Engineer: The target is a CdiI immunity protein domain-containing protein from Hyphomicrobiales: MGCSLSPELSSLIDAHRVAFETFEATHEDDENFLTASRAEDLARYDVALRTCVSDAEFVGKLRYLLEIERSLWGDPEFLTQFGSIAVAVKEYLDQSATPQ

The starting minibinder is: MKYYFRLSSFDSRSMIKLFLYYLIILLAELIDSFSSDDDDDDERRRRRRAASVELEAAVEESDPFEVFEVLSEIVDDIDEEVRERER

The predicted pose of the binder on its target:
């Protein structure tokens, strides 16, 4: 765990990192390509949706997701929608609006 | 809301612009969330508003690398605010 991340978020990031590395290693023609692609996508959104315990943790989550989205732009024809970042921001705003 | 795809053979440019404009709206709300406590730092608020305008311009020109750079600047500004609040 980094100094700003909870064990819960760190665990989700670790799981996503494994899925991301698996997807990156899986060739487009591989029979496992679609499974690896879906697994990476789902794990990335699990990170994005995790409620953070502090604003510092939220910033750490955003930095991770931004770095992952940047890595997905390695091919000029590959298009990204920044969807995980939008989801993470929306989750933060929804949590902040909930009465305590 | 359904606001994203993993795209390969879709009419992706129109959908990407739609999601990126939604992202701009969310980031403007996020910036306001971090700015609303007391409004003492007009320079920081102005930089955050300028960053939001710059992001909109990058989306309009469809320059994804500029979008990443502006997003990084916004996150850095929020990080600075969070770190100052923790002191």
């Amino acid at each position: 765990m980094g100094c700003s991340l909870s064990p819960e978020l760190s665990s989700l990031i670790d799981a996503h990192r494994v899925a991301f590395e698996t997807f990156e290693a899986t060739h487009e023609d591989d029979e496992n390509f679609l499974t690896a692609s879906r697994a990476e996508d789902l794990a990335r959104y699990d990170v994005a949706l995790r409620t953070c315990v502090s604003d510092a943790e939220f910033v750490g989550k955003l930095r991770y997701l931004l770095e992952i989205e940047r890595s997905l732009w390695g091919d000029p024809e590959f298009l990204t929608q920044f969807g995980s970042i939008a989801v993470a921001v929306k989750e933060y705003l929804d949590q902040s609006a909930t009465p305590q | 809301m359904k606001y994203y795809f993993r795209l390969s053979s879709f009419d992706s440019r129109s959908m990407i612009k739609l999601f990126l404009y939604y992202l701009i709206i969310l980031l403007a709300e996020l910036i306001d969330s971090f700015s609303s406590d007391d409004d003492d730092d007009d320079e920081r608020r102005r930089r955050r508003r300028a960053a939001s305008v710059e992001l909109e311009a990058a989306v309009e020109e469809s320059d994804p690398f500029e979008v990443f750079e502006v997003l990084s600047e916004i996150v850095d500004d929020i990080d600075e605010e969070v770190r100052e609040r923790e002191r």

Where do they meet?

Analyst: The binder's first and third helices cover a hydrophobic target surface that includes Leu62, Leu66, Phe82, Ala86 and Val89, while its N-terminal loop reaches target Ser37 and Glu40. All structures and effects here come from prediction, with no experimental confirmation.

Engineer: With the start as the working design, what do the binder edits Y3F, L26I and V67A do?

Analyst: Loop residue Tyr3 has no stable contact, Leu26 in the first helix meets target Ala86 and Lys90, and Val67 in the third meets target Phe82. Predicted binding is reduced. Ile26 adds target Val89 and Phe3 hydrogen-bonds through its backbone to target Tyr45, but Ala67 seems too short to reach Phe82.

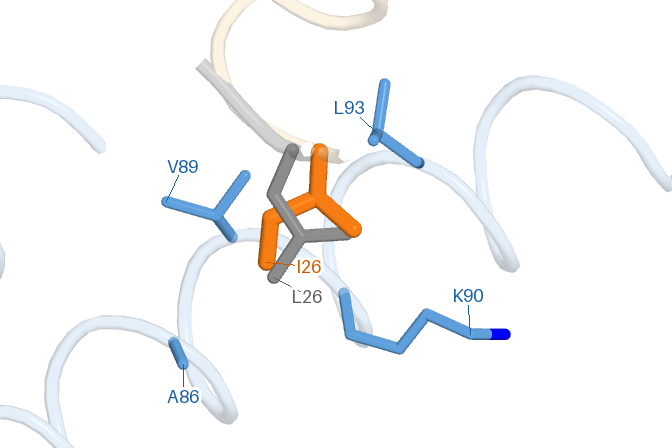
L26I beside target Ala86, Val89, Lys90 and Leu93, with the old side chain gray, the new one orange and the target's residues blue. Each close-up shows one of several predicted models, with close polar atoms joined by dashes; the description keeps to bonds found in a majority of the models.

Engineer: And L30W, P64F and I78E?

Analyst: Leu30, in the first helix, nestles against target Phe58, Val89 and Tyr92. In the third, Pro64 meets target Trp73 and Ile78 grazes target Val59. The mutant ranks far worse, with no reliable pose. Tryptophan may overfill its pocket, though any of the edits could be responsible.

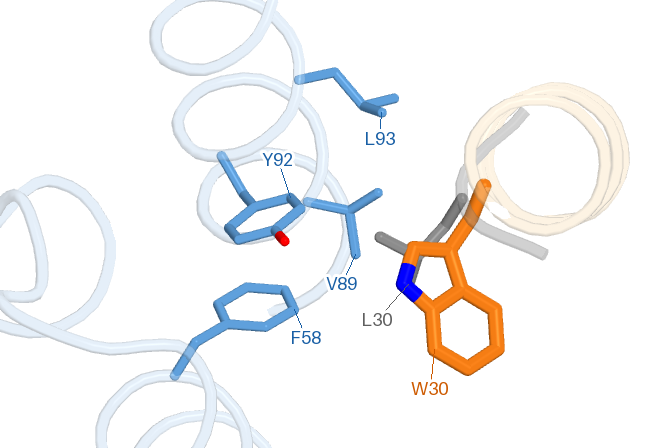
L30W laid onto the earlier pose, near target Phe58, Val89 and Tyr92.

Engineer: What about L20E, E69D and V75L?

Analyst: Leu20, in the first helix, covers target Phe82. In the third, Glu69 has no lasting partner and Val75 meets target Leu62 and Arg63. This scores below the working design. Leu75 keeps its partners and Asp69 pairs with target Arg70, but Glu20 hardly reaches Phe82. Replacing grease with charge beside that ring is a plausible cost.

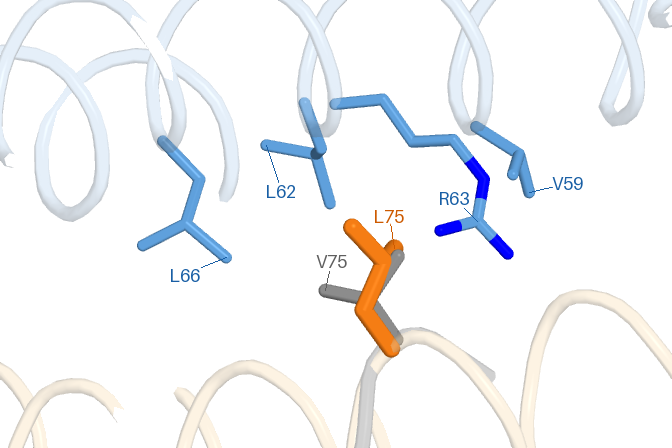
V75L among target Val59, Leu62, Arg63 and Leu66.

Engineer: Suppose we take F5T, F34V and V75W.

Analyst: Loop residue Phe5 has no regular contact, Phe34 just past the first helix rests on target Asp55 and Tyr92, and Val75 lies against target Leu62 and Arg63. Predicted binding is greatly reduced, and the placement becomes uncertain. Valine may cover too little at 34, and tryptophan may crowd 75.

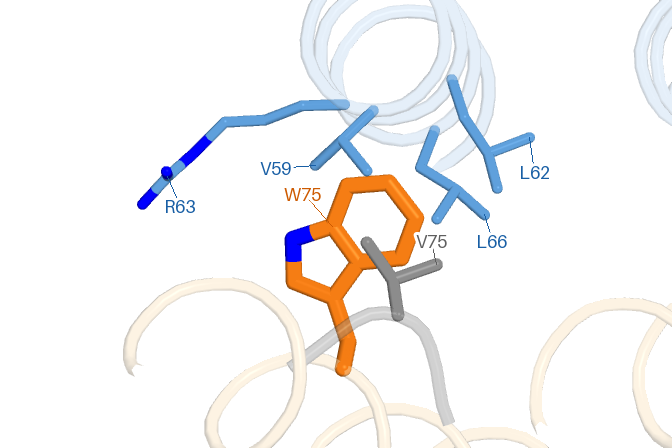
V75W with target Leu62, Arg63 and Leu66.

Engineer: How do Y4Q, F34K and D79A fare?

Analyst: Loop residue Tyr4 has no settled partner, Phe34 meets target Asp55 and Tyr92, and third-helix Asp79 touches target Val59 and salt-bridges target Arg63. The mutant ranks far worse, without a dependable pose. Lysine could in principle pair with Asp55, but presumably cannot replace the ring's packing.

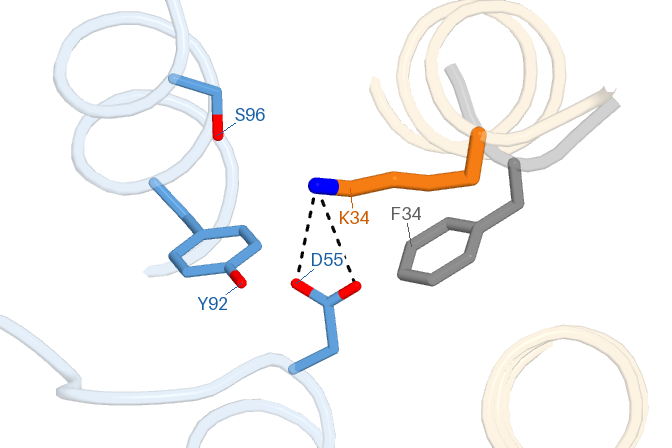
F34K near target Asp55, Tyr92 and Ser96.

Engineer: What happens with L30F, L71Y and D79F?

Analyst: Leu30 fills the target's Phe58 pocket, third-helix Leu71 meets target Leu66 and Phe82, and Asp79 pairs with target Arg63. This scores far below the working design, and no trustworthy arrangement emerges. The added rings may hold the helices off the surface.

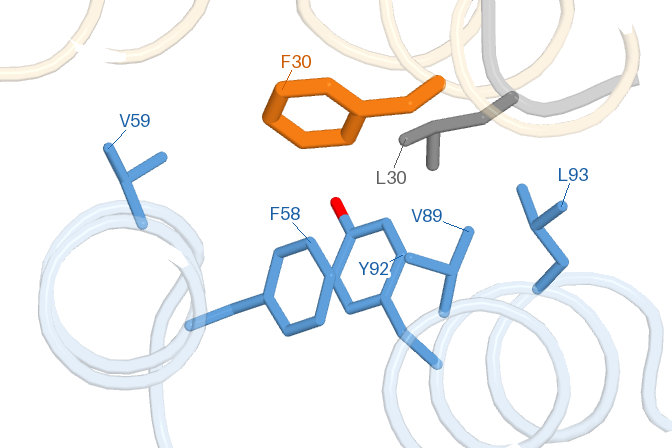
L30F among target Phe58, Val89, Tyr92 and Leu93.

Engineer: And Y4F, R6L and F34Y?

Analyst: Tyr4 is free, and Phe34 leans on target Asp55 and Tyr92. Loop residue Arg6 hydrogen-bonds to target Ser37 and salt-bridges Glu40, though close to the target's like-charged Arg44. Predicted binding is much reduced. The pose shifts, Phe4 and Leu6 find no stable partners, and Tyr34 hydrogen-bonds to Asp55 and Tyr92 but stops packing on the latter. The new bonds apparently don't repay the losses.

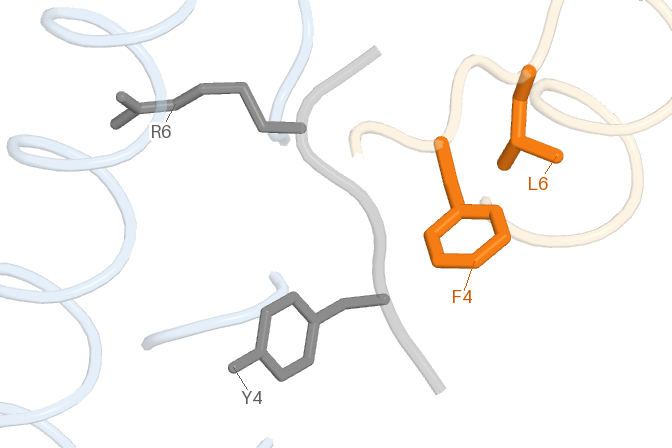
R6L and Y4F, with the old binder laid onto the new pose and no target residue near enough to draw.

Engineer: What of L23F, L26F and S72T?

Analyst: In the first helix, Leu23 meets target Phe82 and Ala86, and Leu26 meets Ala86 and Lys90. Third-helix Ser72 brushes target Leu66. The mutant ranks far worse and cannot be placed with confidence. The close approach to little Ala86 probably leaves no room for rings.

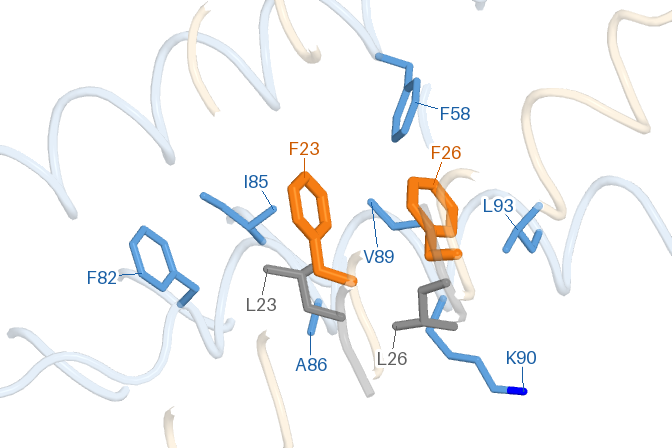
L26F and L23F laid onto the earlier pose, near target Phe82, Ala86, Val89 and Lys90.

Engineer: How about Y4R, V75N and E86L?

Analyst: Tyr4 has no fixed partner, Val75 meets target Leu62 and Arg63, and third-helix Glu86 skims target Ala56. Predicted binding is sharply reduced, with the pose in doubt. Asparagine is near valine's size, so burying its polar amide is one likely penalty.

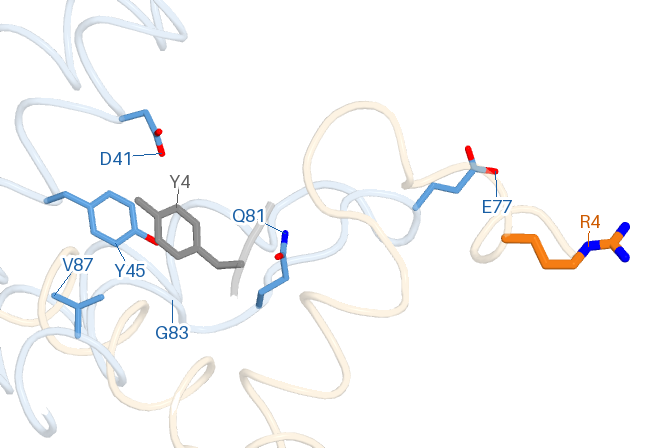
Y4R laid onto the earlier pose, near target Asp41, Tyr45, Glu77 and Gln81.

Engineer: What do P64V, F68Y and I78M give?

Analyst: All lie in the third helix. Pro64 meets target Trp73, Phe68 spans target Leu66, Glu69, Arg70, Trp73 and Phe82, and Ile78 grazes target Val59. Predicted binding is improved, and this becomes the working design. Val64 adds Phe82, Tyr68 keeps all but Glu69, and Met78 remains marginal. Binder Arg85 also gains a salt bridge to target Asp55. Fuller packing around Phe82 may help, but no edit is isolated.

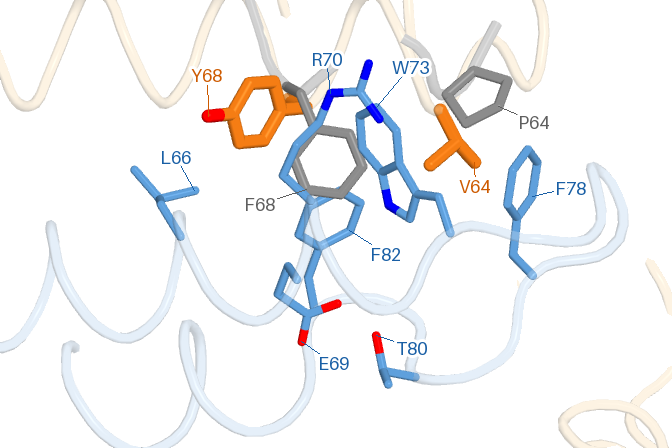
F68Y and P64V beside target Leu66, Arg70, Trp73 and Phe82.

Engineer: From there, what about R6K, L23I and D79L?

Analyst: Arg6 holds target Ser37 and Glu40, Leu23 meets target Phe82 and Ala86, and Asp79 meets target Val59 and Arg63. Predicted binding is essentially unchanged, so the working design stays. Lys6 preserves the polar bonds and adds a salt bridge to target Asp41, while Ile23 keeps its partners. Leu79 retains only Val59, suggesting its predecessor's salt bridge is dispensable.

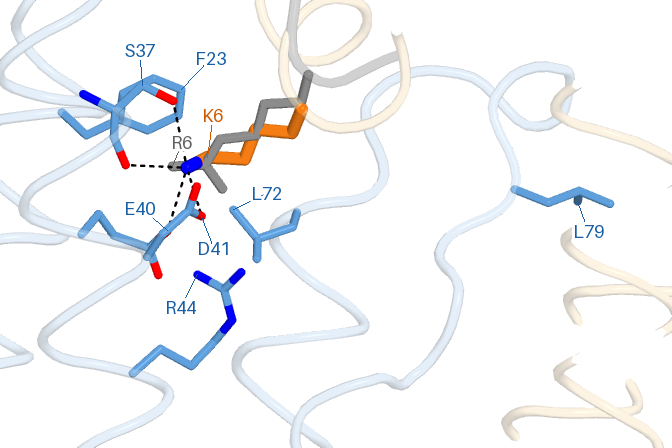
R6K near target Ser37, Glu40, Asp41 and Arg44.

Engineer: And K2A, R6M and R85I?

Analyst: Loop residue Lys2 hydrogen-bonds to the target backbone at Phe23, Glu24 and Thr26, Arg6 binds target Ser37 and Glu40, and third-helix Arg85 pairs with target Asp55. The mutant is predicted to bind more weakly. Those bonds vanish, although Met6 finds target Phe78. Removing positive charges probably suits this acidic target poorly.

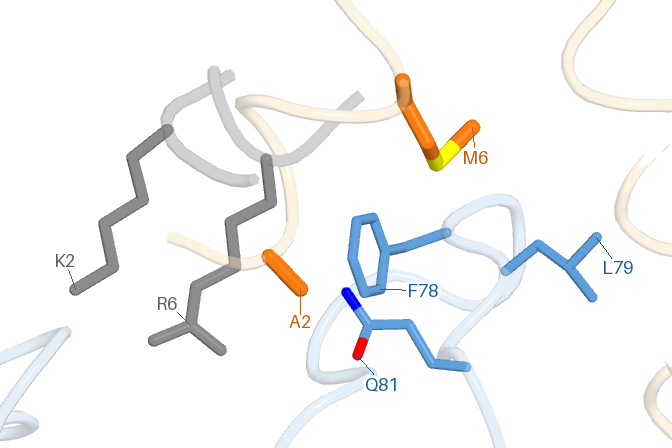
R6M and K2A near target Phe78, Leu79 and Gln81, with the old binder laid onto the new pose.

Engineer: What comes of M1L, S12A and D37K?

Analyst: Terminal Met1 brushes target Glu28, while first-helix Ser12 and loop residue Asp37 have no consistent contacts. The mutant ranks about level and isn't kept. None of the new residues engages the target, which likely explains the indifference.

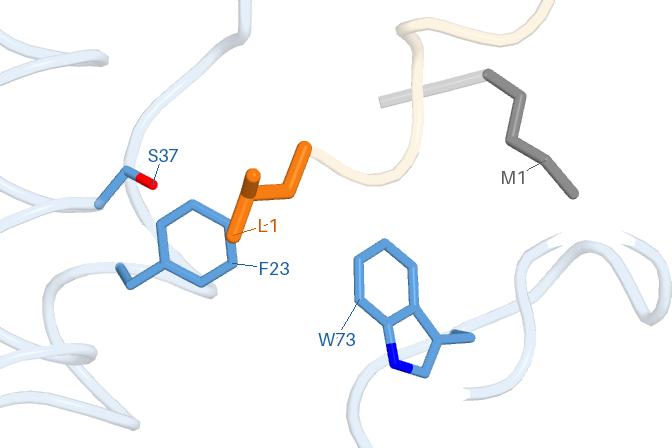
M1L with target Phe23, Ser37 and Trp73, the old binder laid onto the new pose.

Engineer: What about K17S, V64P and Y68M?

Analyst: First-helix Lys17 has no steady partner, Val64 meets target Trp73 and Phe82, and Tyr68 lies against those plus target Leu66 and Arg70. This scores below the working design. Pro64 trades Phe82 for target Phe78, while Met68 keeps tyrosine's neighbours and adds target Glu69. The contacts explain little, though a flexible chain may pack less well than a ring.

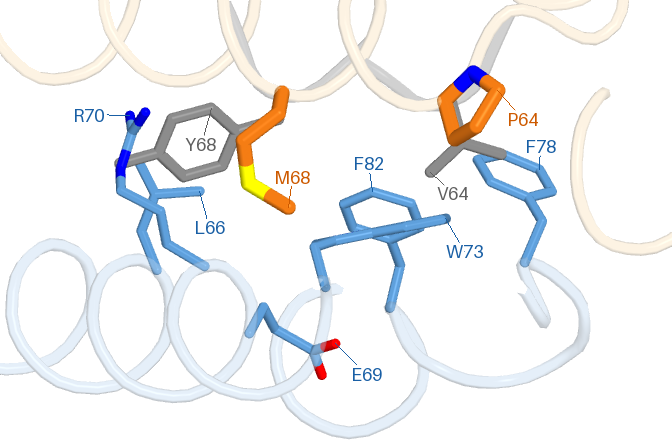
Y68M and V64P near target Leu66, Arg70, Trp73, Phe78 and Phe82.

Engineer: And K2N, L30N and S33M?

Analyst: Lys2 grips the target backbone, Leu30 sits against target Phe58, Val89 and Tyr92, and first-helix Ser33 skims target Tyr92, Leu93 and Ser96. It ranks far worse. The binder shifts, Asn2 loses the hydrogen bonds, and Asn30 and Met33 rest on Leu93. Asparagine abandons the pocket, which may need both leucine's size and its hydrophobicity.

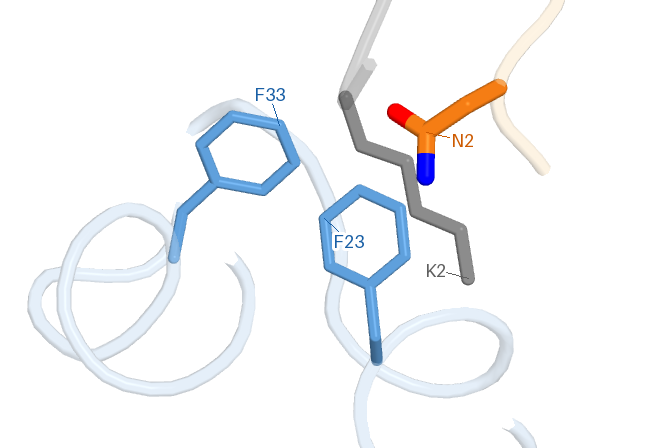
K2N near target Phe23 and Phe33, with the old binder laid onto the new pose.

Engineer: How do L27M, E29D and V64L compare?

Analyst: In the first helix, Leu27 grazes target Val89 and Glu29 touches target Leu93. Val64 meets target Trp73 and Phe82. The mutant is predicted to bind more tightly and becomes the working design. Met27 and Asp29 keep the same neighbours, while Leu64 moves to target Leu79. Binder Tyr3 and Tyr4 gain packing on target Phe78 and Glu77, respectively. A better-seated loop may contribute, but the credit can't be assigned.

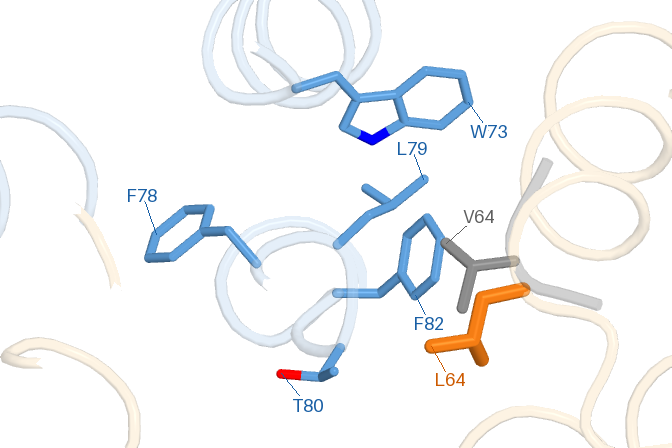
V64L among target Trp73, Phe78, Leu79 and Phe82.

Engineer: On that background, what do Y3G, D11E and V75I do?

Analyst: Tyr3 touches target Phe23 and Phe78 and hydrogen-bonds to Glu24, loop residue Asp11 is free, and Val75 meets target Leu62, Arg63 and Leu66. Predicted binding is about unchanged, so nothing carries forward. Gly3 and Glu11 make no lasting contact, suggesting Tyr3 is optional. Ile75 keeps valine's partners, perhaps because it branches the same way.

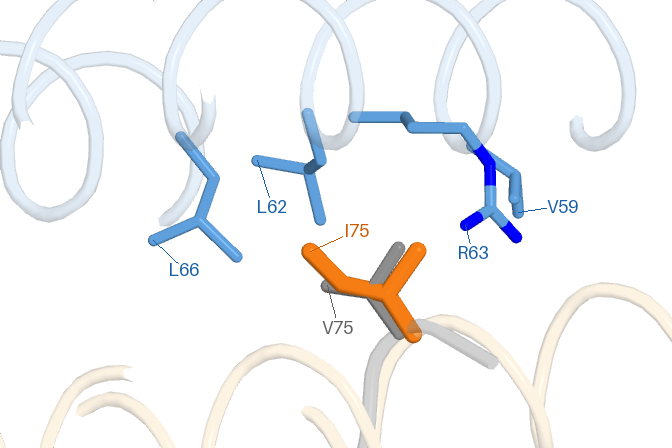
V75I among target Val59, Leu62, Arg63 and Leu66.

Engineer: And M1L, K2R and L64V?

Analyst: Met1 brushes target Glu28 and Asp75, Lys2 binds the target backbone around Glu24, and Leu64 meets target Leu79. The mutant scores about the same and isn't adopted. Leu1 and Arg2 lack stable contacts, and Val64 touches target Thr80. So Lys2's bonds appear expendable, and leucine has no clear edge over valine at 64.

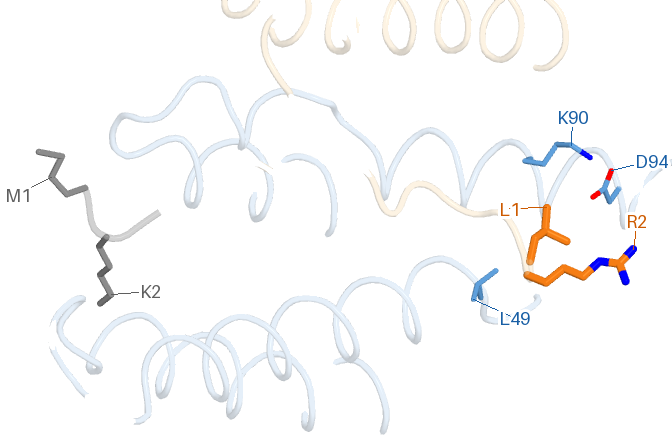
K2R and M1L with target Leu49, Lys90 and Asp94, the old binder laid onto the new pose.

Engineer: Which design is best overall?

Analyst: The one carrying L27M, E29D, P64L, F68Y and I78M, which ranks better than the start and has a confidently predicted interface: MKYYFRLSSFDSRSMIKLFLYYLIILMADLIDSFSSDDDDDDERRRRRRAASVELEAAVEESDLFEVYEVLSEIVDDMDEEVRERER

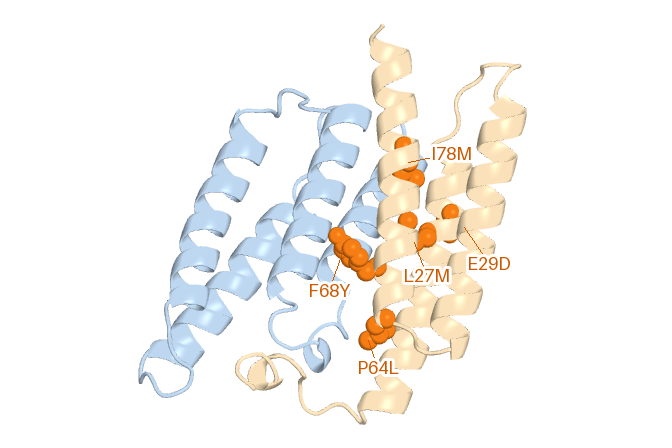
The whole final complex, target pale blue and binder pale orange, with side chains that differ from the start as orange spheres.

Engineer: So what does this target want from a binder?

Analyst: The predictions favor a close-fitting hydrophobic face, though edits came in groups and individual roles are inferred. That means leucine or isoleucine at binder position 23 and leucine at 26 over target Ala86, leucine at 30 against target Phe58, Val89 and Tyr92, and phenylalanine at 34. Around target Phe82 they favor valine or leucine at binder position 64, Val67, Tyr68 and Leu71, with valine or isoleucine at 75 against target Leu62. Position 6 suits arginine or lysine, facing target Ser37 and Glu40, while the first few residues and Asp79's salt bridge look negotiable. They disfavor large rings in place of the interface leucines or Val75, polar residues on the hydrophobic face, and stripping positive charge from the loop.